Student: The site on this target, a bacterial mitomycin resistance protein, features a tryptophan with a second one right beside it on a helix. The binder is a 78-residue minibinder.

Target: MPPPRPESSRSPLLKLQVLPNVGASVAGDLVRLGILSPAQLKGRDPYRMYDQLCRKDGVRHDPCLIDVFISITEIARGKRAQPWWHFTARRKAALKKRGSASMR

Starting binder: EDAFREFVEYMEKNKDGHQRDFFLGFISQFPELKEVVEELKKKERVELEDFKELFKLYPEEMEKAFKEFRKMMKEARQ

Predicted structure:
């Protein structure tokens, strides 16, 4: 059987890069998460996306990647596009809460 | 003079390619750089060498932007 179809992979990469804050590296992340178009971000949880990506890649990615994921999932929900670094404070608060909420 | 070399060293220390995406988003906020950044983003993959011309053509702007970017990233990671 032939190898995977590179044309399909490249096509989603180009489509995803129309999103603000998304370049080639982030687009590749989204493809590995099974997200092949901007519409498929609707309903996705940016914190779960980050955790799944880190698990898949076997590394802890830069936490600023969460800020990018927040920005693009908000766009998918119909929100105004914002620079990724505007979400840093929200991300830090959410991670602290999620860590605390998991403890008993 | 050697701001680009510092930039490359910084980006290579942060081994995943996400730093280029973060930086491109960051510098697009500066009016002097916005149009050239938009042209650069039309490439399927922006490489570190692509920034060399920006540092040559806009040395003060890029040096300021890179300094502010490093400060912001340090705070964002803390």
């Amino acid at each position: 059987m032939p190898p995977p179809r590179p044309e399909s992979s490249r096509s989603p990469l180009l489509k995803l890069q129309v999103l603000p804050n998304v370049g080639a590296s982030v687009a590749g992340d989204l493809v590995r998460l099974g997200i092949l178009s901007p519409a498929q971000l609707k309903g996705r949880d940016p914190y779960r996306m980050y955790d799944q990506l880190c698990r898949k890649d076997g590394v802890r990615h830069d936490p600023c990647l969460i800020d990018v994921f927040i920005s693009i999932t908000e766009i998918a929900r119909g929100k105004r596009a914002q620079p990724w670094w505007h979400f840093t404070a929200r991300r830090k608060a959410a991670l602290k809460k999620r860590g605390s909420a998991s403890m008993r | 003079e050697d701001a680009f070399r510092e930039f490359v060293e910084y980006m290579e220390k942060n081994k995943d390619g996400h730093q280029r995406d973060f930086f491109l988003g960051f510098i697009s906020q500066f009016p002097e750089l916005k149009e050239v950044v938009e042209e650069l983003k039309k490439k399927e993959r922006v490489e570190l060498e692509d920034f060399k011309e920006l540092f040559k053509l806009y040395p003060e702007e890029m040096e300021k932007a890179f300094k502010e970017f490093r400060k912001m990233m340090k705070e964002a990671r803390q």

How do they meet?

Tutor: The structures and every change in binding are computed, with no measurement to confirm them. That tryptophan is the target's W84, and its neighbour is W85. The binder's second and fifth helices lie against the pair, and the second also reaches the target's S25 and D29. Each step is compared with the parent, the best design so far.

Student: Would D16→N strengthen the binder's grip?

Tutor: No, predicted binding stays roughly where it was. In a binder loop, D16 only grazes the target's H61. N16 makes a backbone hydrogen bond to the target's S25, but that seems to add little, and the parent is unchanged.

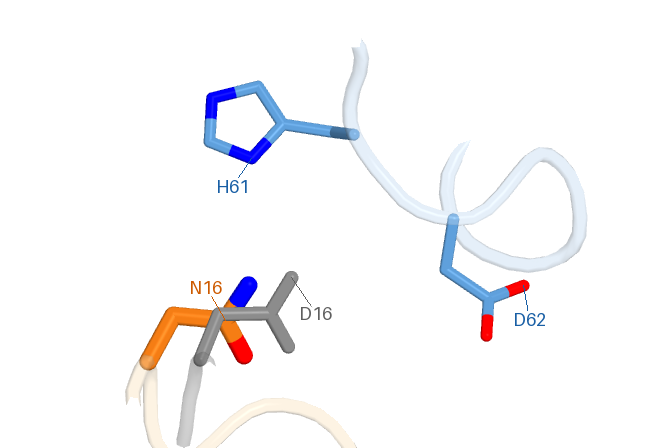
D16→N near the target's H61 and D62, with the old side chain gray, the new one orange and target residues blue. These views use one predicted model apiece and draw its polar contacts as dashes; the description keeps to bonds found in a majority of the models.

Student: Is E1→Q harmful or helpful?

Tutor: Helpful, according to the prediction, and Q1 enters the parent. The substitution removes a negative charge at the binder's tip. Neither residue holds a steady contact with the target, so the contacts don't explain the gain.

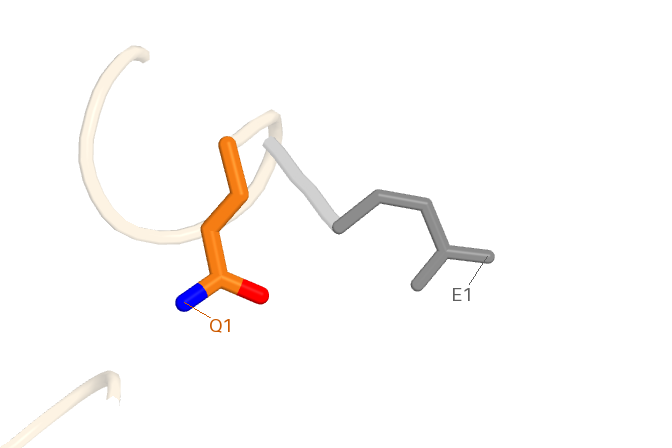
E1→Q, with the old binder laid onto the new pose and no target residue close enough to draw.

Student: How would you classify F69→L for affinity?

Tutor: As affinity-reducing in the model. F69, in the binder's fifth helix, just brushes the target's W84, whereas L69 packs against it. Closer contact is no guarantee of a gain: perhaps the larger ring supports the binder's own helices better.

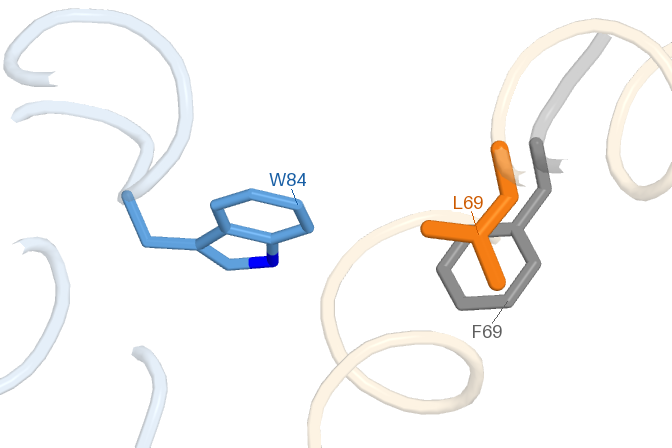
F69→L beside the target's W84.

Student: Does F22→Y help, hurt or make no difference?

Tutor: It is predicted to hurt. From the second helix, F22 nestles among the target's D62, C64, L65, V68 and W84, and its backbone hydrogen-bonds to W84. Tyrosine keeps most of this and adds a hydrogen bond to the L65 backbone. But it loses D62, and the binder's H18 comes off the target's H61. This largely nonpolar pocket seems to accommodate a hydroxyl poorly.

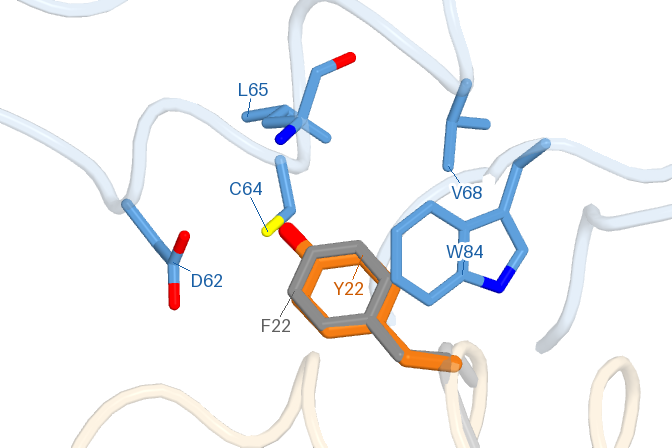
F22→Y among the target's D62, C64, L65, V68 and W84.

Student: Would swapping the parent for the D16→F variant improve things?

Tutor: Yes, a predicted improvement, and F16 is carried forward. Where aspartate hardly reached the target's H61, phenylalanine lies against D57, V59 and H61 and makes a backbone hydrogen bond to S25, although the binder's H18 stops packing on S25. Asparagine made that same bond without benefit, so the ring's packing is the likelier cause.

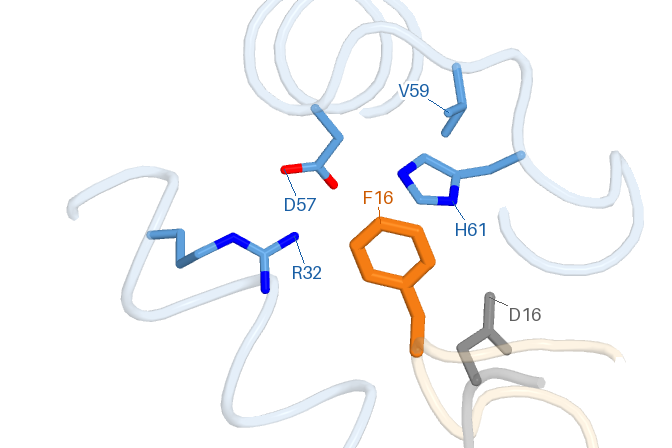
D16→F with the target's R32, D57, V59 and H61.

Student: Would Q19→L tighten the hold on the target?

Tutor: No, it loosens the modelled grip. Q19, in the binder's second helix, hydrogen-bonds to the target's D62. Leucine has no polar group to offer a carboxylate and finds no lasting contact. The binder's F16 also loses the target's S25, D57 and V59, so the cost may extend beyond the missing bond.

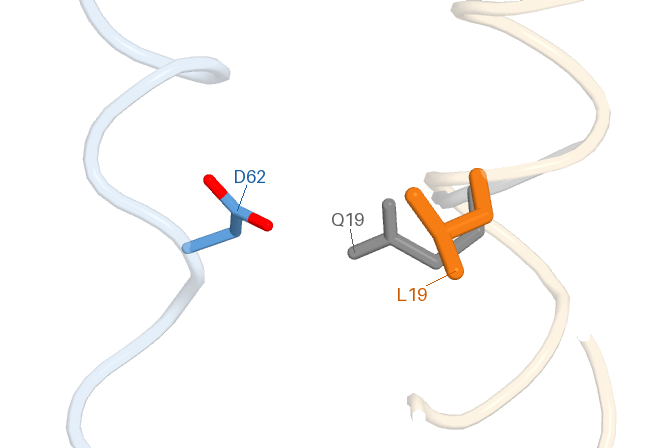
Q19→L near the target's D62.

Student: Does K43→Y do harm or good?

Tutor: Harm, the prediction suggests. K43, in a binder loop, skims the target's L14 and Q17. Tyrosine instead rests on the target's R5, which also gains a salt bridge with the binder's D50. Yet F16 again lets go of S25, D57 and V59, and the new contacts apparently don't compensate.

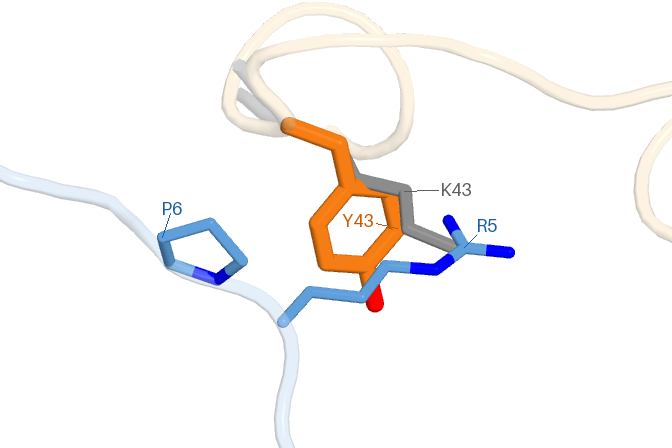
K43→Y with the target's R5 and P6.

Student: Is R20→K affinity-enhancing, affinity-reducing or neutral?

Tutor: Affinity-reducing, as computed. R20, in the binder's second helix, lightly touches the target's S25, while lysine settles on nothing. The binder's E44 picks up the target's L13, but the same F16 contacts disappear. Since the charge is preserved, arginine's longer reach and broader hydrogen-bonding group may be what matters.

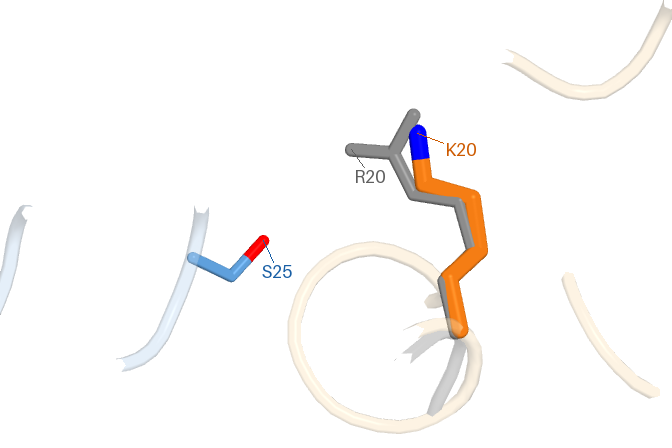
R20→K near the target's S25.

Student: How do you rate F16→L + E44→R?

Tutor: The pair hurts predicted binding. L16 retains none of the ring's contacts with the target. In another binder loop, E44 hydrogen-bonds to the target's S11 and packs against L14, and arginine gives up both, keeping only the backbone bond to Q17. Either the smaller side chain or the reversed charge could be responsible, and this step cannot separate them.

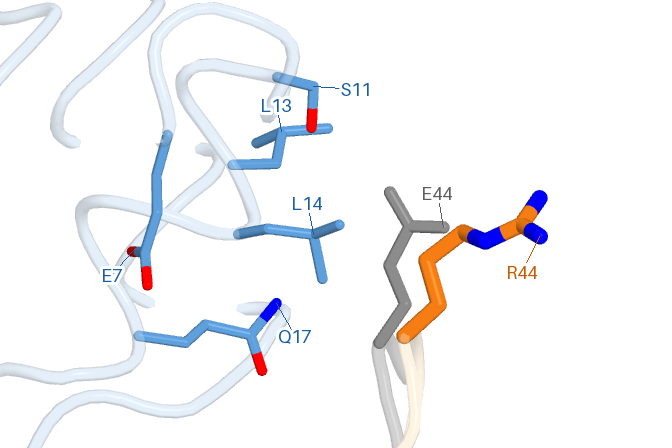
E44→R with the target's E7, S11, L13, L14 and Q17.

Student: Would the R77→S variant be an improvement on the parent?

Tutor: Yes, the model favors it, and S77 is kept. At the end of the binder's fifth helix, a salt bridge to the target's D62 becomes a hydrogen bond to the same residue. The binder's Q78 also gains a backbone hydrogen bond to the target's R91. A short side chain may let the binder's tail settle more comfortably while still engaging D62.

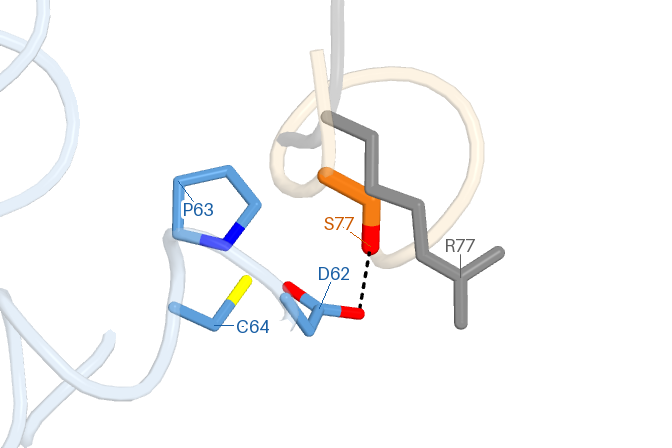
R77→S beside the target's D62, P63 and C64.

Student: Would E12→K strengthen binding?

Tutor: No, binding is expected to weaken. Position 12, in the binder's first helix, has no stable contact with the target before or after. F16 nevertheless slips off the target's S25, D57 and V59. The charge reversal might unsettle the nearby loop, but the contacts offer no direct explanation.

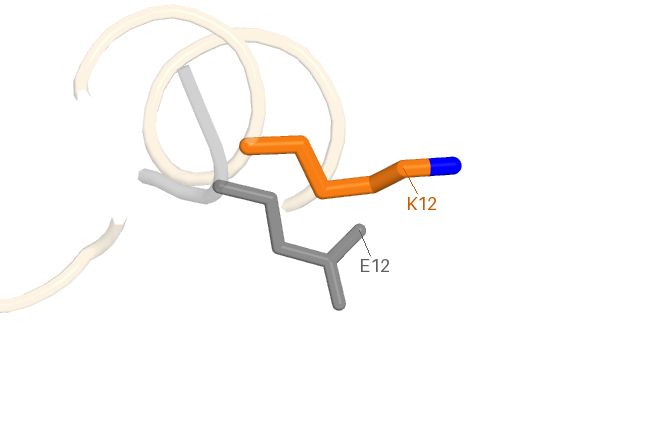
E12→K, with no target residue near enough to be drawn.

Student: Is F22→D helpful or harmful?

Tutor: Very harmful, by the prediction. Aspartate still touches and hydrogen-bonds to the target's W84, but abandons D62, C64, L65 and V68, and the pose shifts. The binder's F16 trades S25, D57 and V59 for the target's C64, and the binder's A76 meets W84. A small charged group probably leaves the pocket unfilled and is costly to bury. Together with tyrosine, this suggests the pocket prefers a wholly nonpolar ring.

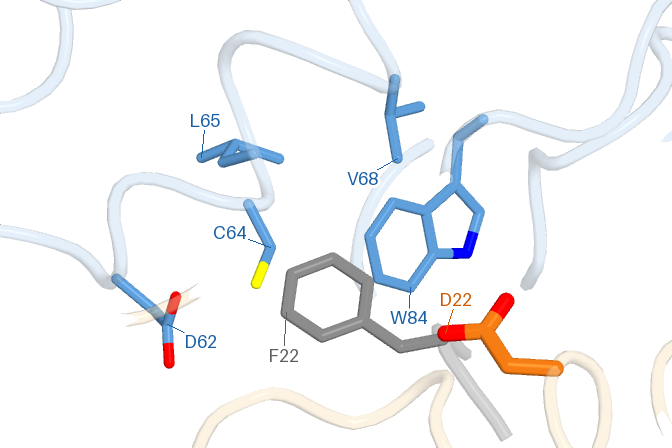
F22→D among the target's D62, C64, L65, V68 and W84.

Student: Which affinity class does K41→M fall into?

Tutor: Neutral, in the prediction. K41, in the binder's third helix, is only in glancing contact with the target's L19, P20 and N21, and methionine makes no steady contact. There seems to be little to lose here, and the parent keeps its lysine.

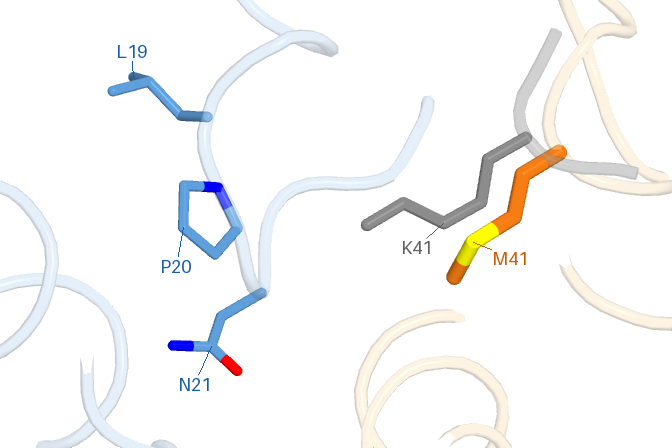
K41→M near the target's L19, P20 and N21.

Student: What is your rating of H18→L?

Tutor: It hurts predicted binding badly. H18, in the binder's second helix, hydrogen-bonds to the target's D29 and packs against D29, H61 and L65. Leucine keeps only L65 and adds a backbone bond to S25. Nearby, the binder's F16 loses the target's D57, and the binder's G17 loses its own bond to S25. Histidine probably suits this mixed surface because it both packs and hydrogen-bonds, whereas leucine's side chain can only pack.

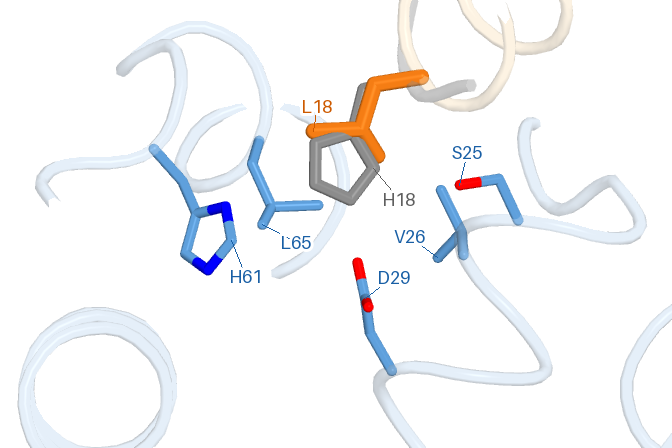
H18→L with the target's S25, V26, D29, H61 and L65.

Student: Would replacing the parent with the R45→N variant get us further?

Tutor: No, it is modelled as a lateral change, so R45 stays. That binder loop residue leans on the target's A24, which the shorter asparagine scarcely reaches. Meanwhile the binder's K41 gains hydrogen bonds to the backbone of the target's L19 and V22, perhaps offsetting the loss.

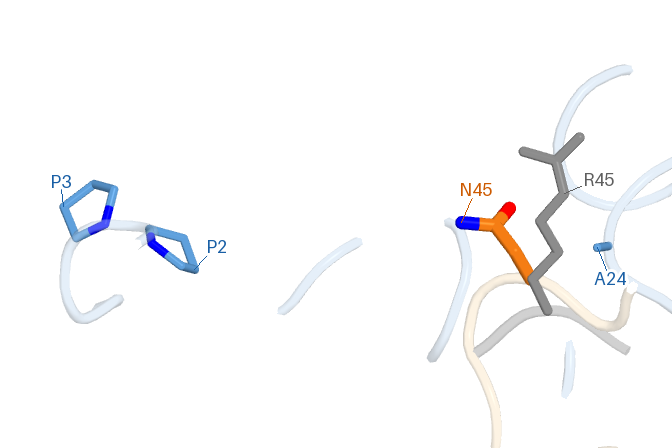
R45→N with the target's P2, P3 and A24.

Student: Would G25→A + M72→L give a firmer grip?

Tutor: Yes, the computed grip strengthens, and both are kept. In the binder's second helix, G25 grazes the target's N21 and W85, and alanine brushes W84 as well. In the fifth, L72 packs against both tryptophans, as methionine did. Alanine may steady its helix, and leucine may fit the rings with less flexibility, but neither can be credited alone.

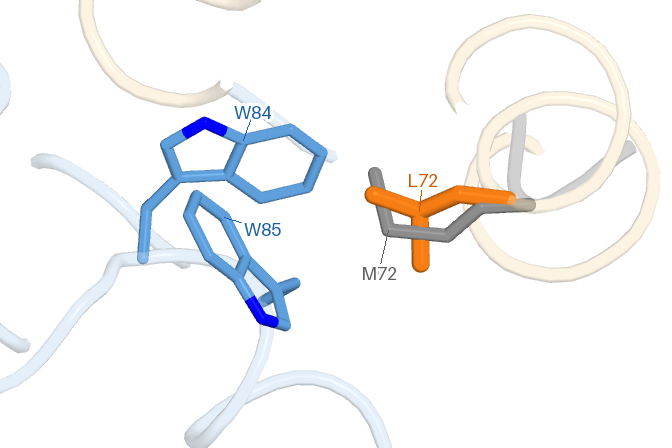
M72→L against the target's W84 and W85.

Student: Which design is best overall?

Tutor: The one carrying E1→Q + D16→F + G25→A + M72→L + R77→S. It is predicted to bind far better than the start, with a confidently modelled interface.

Final binder: QDAFREFVEYMEKNKFGHQRDFFLAFISQFPELKEVVEELKKKERVELEDFKELFKLYPEEMEKAFKEFRKLMKEASQ

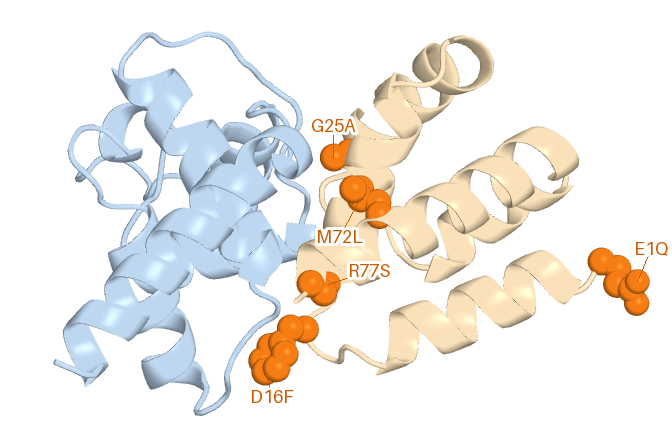
The whole final complex, with the target pale blue, the binder pale orange and side chains that differ from the start as orange spheres.

Student: So what does this target want from a binder?

Tutor: The predictions favor an interface built on the binder's second helix and the loop before it. That means phenylalanine at 22 for the pocket beside the target's W84, histidine at 18 for the target's D29, and an aromatic ring at 16 against the target's D57, V59 and H61. They also favor hydrogen-bonding side chains toward the target's D62, namely glutamine at 19 and a small serine at 77, and arginine over lysine at 20.

In the final model, the binder's D21 bonds to the target's backbone at G23, S25 and V26, while the binder's F26, L72 and M73 cover the tryptophans with nonpolar side chains. None of these was varied alone, so their importance is inferred.

The predictions argue against a hydroxyl or negative charge at binder position 22, leucine at 18, 19 or 69, lysine at 12 and tyrosine at 43. Above all, they favor judging a new contact by what it displaces, since several setbacks coincide with the binder's F16 slipping from its patch.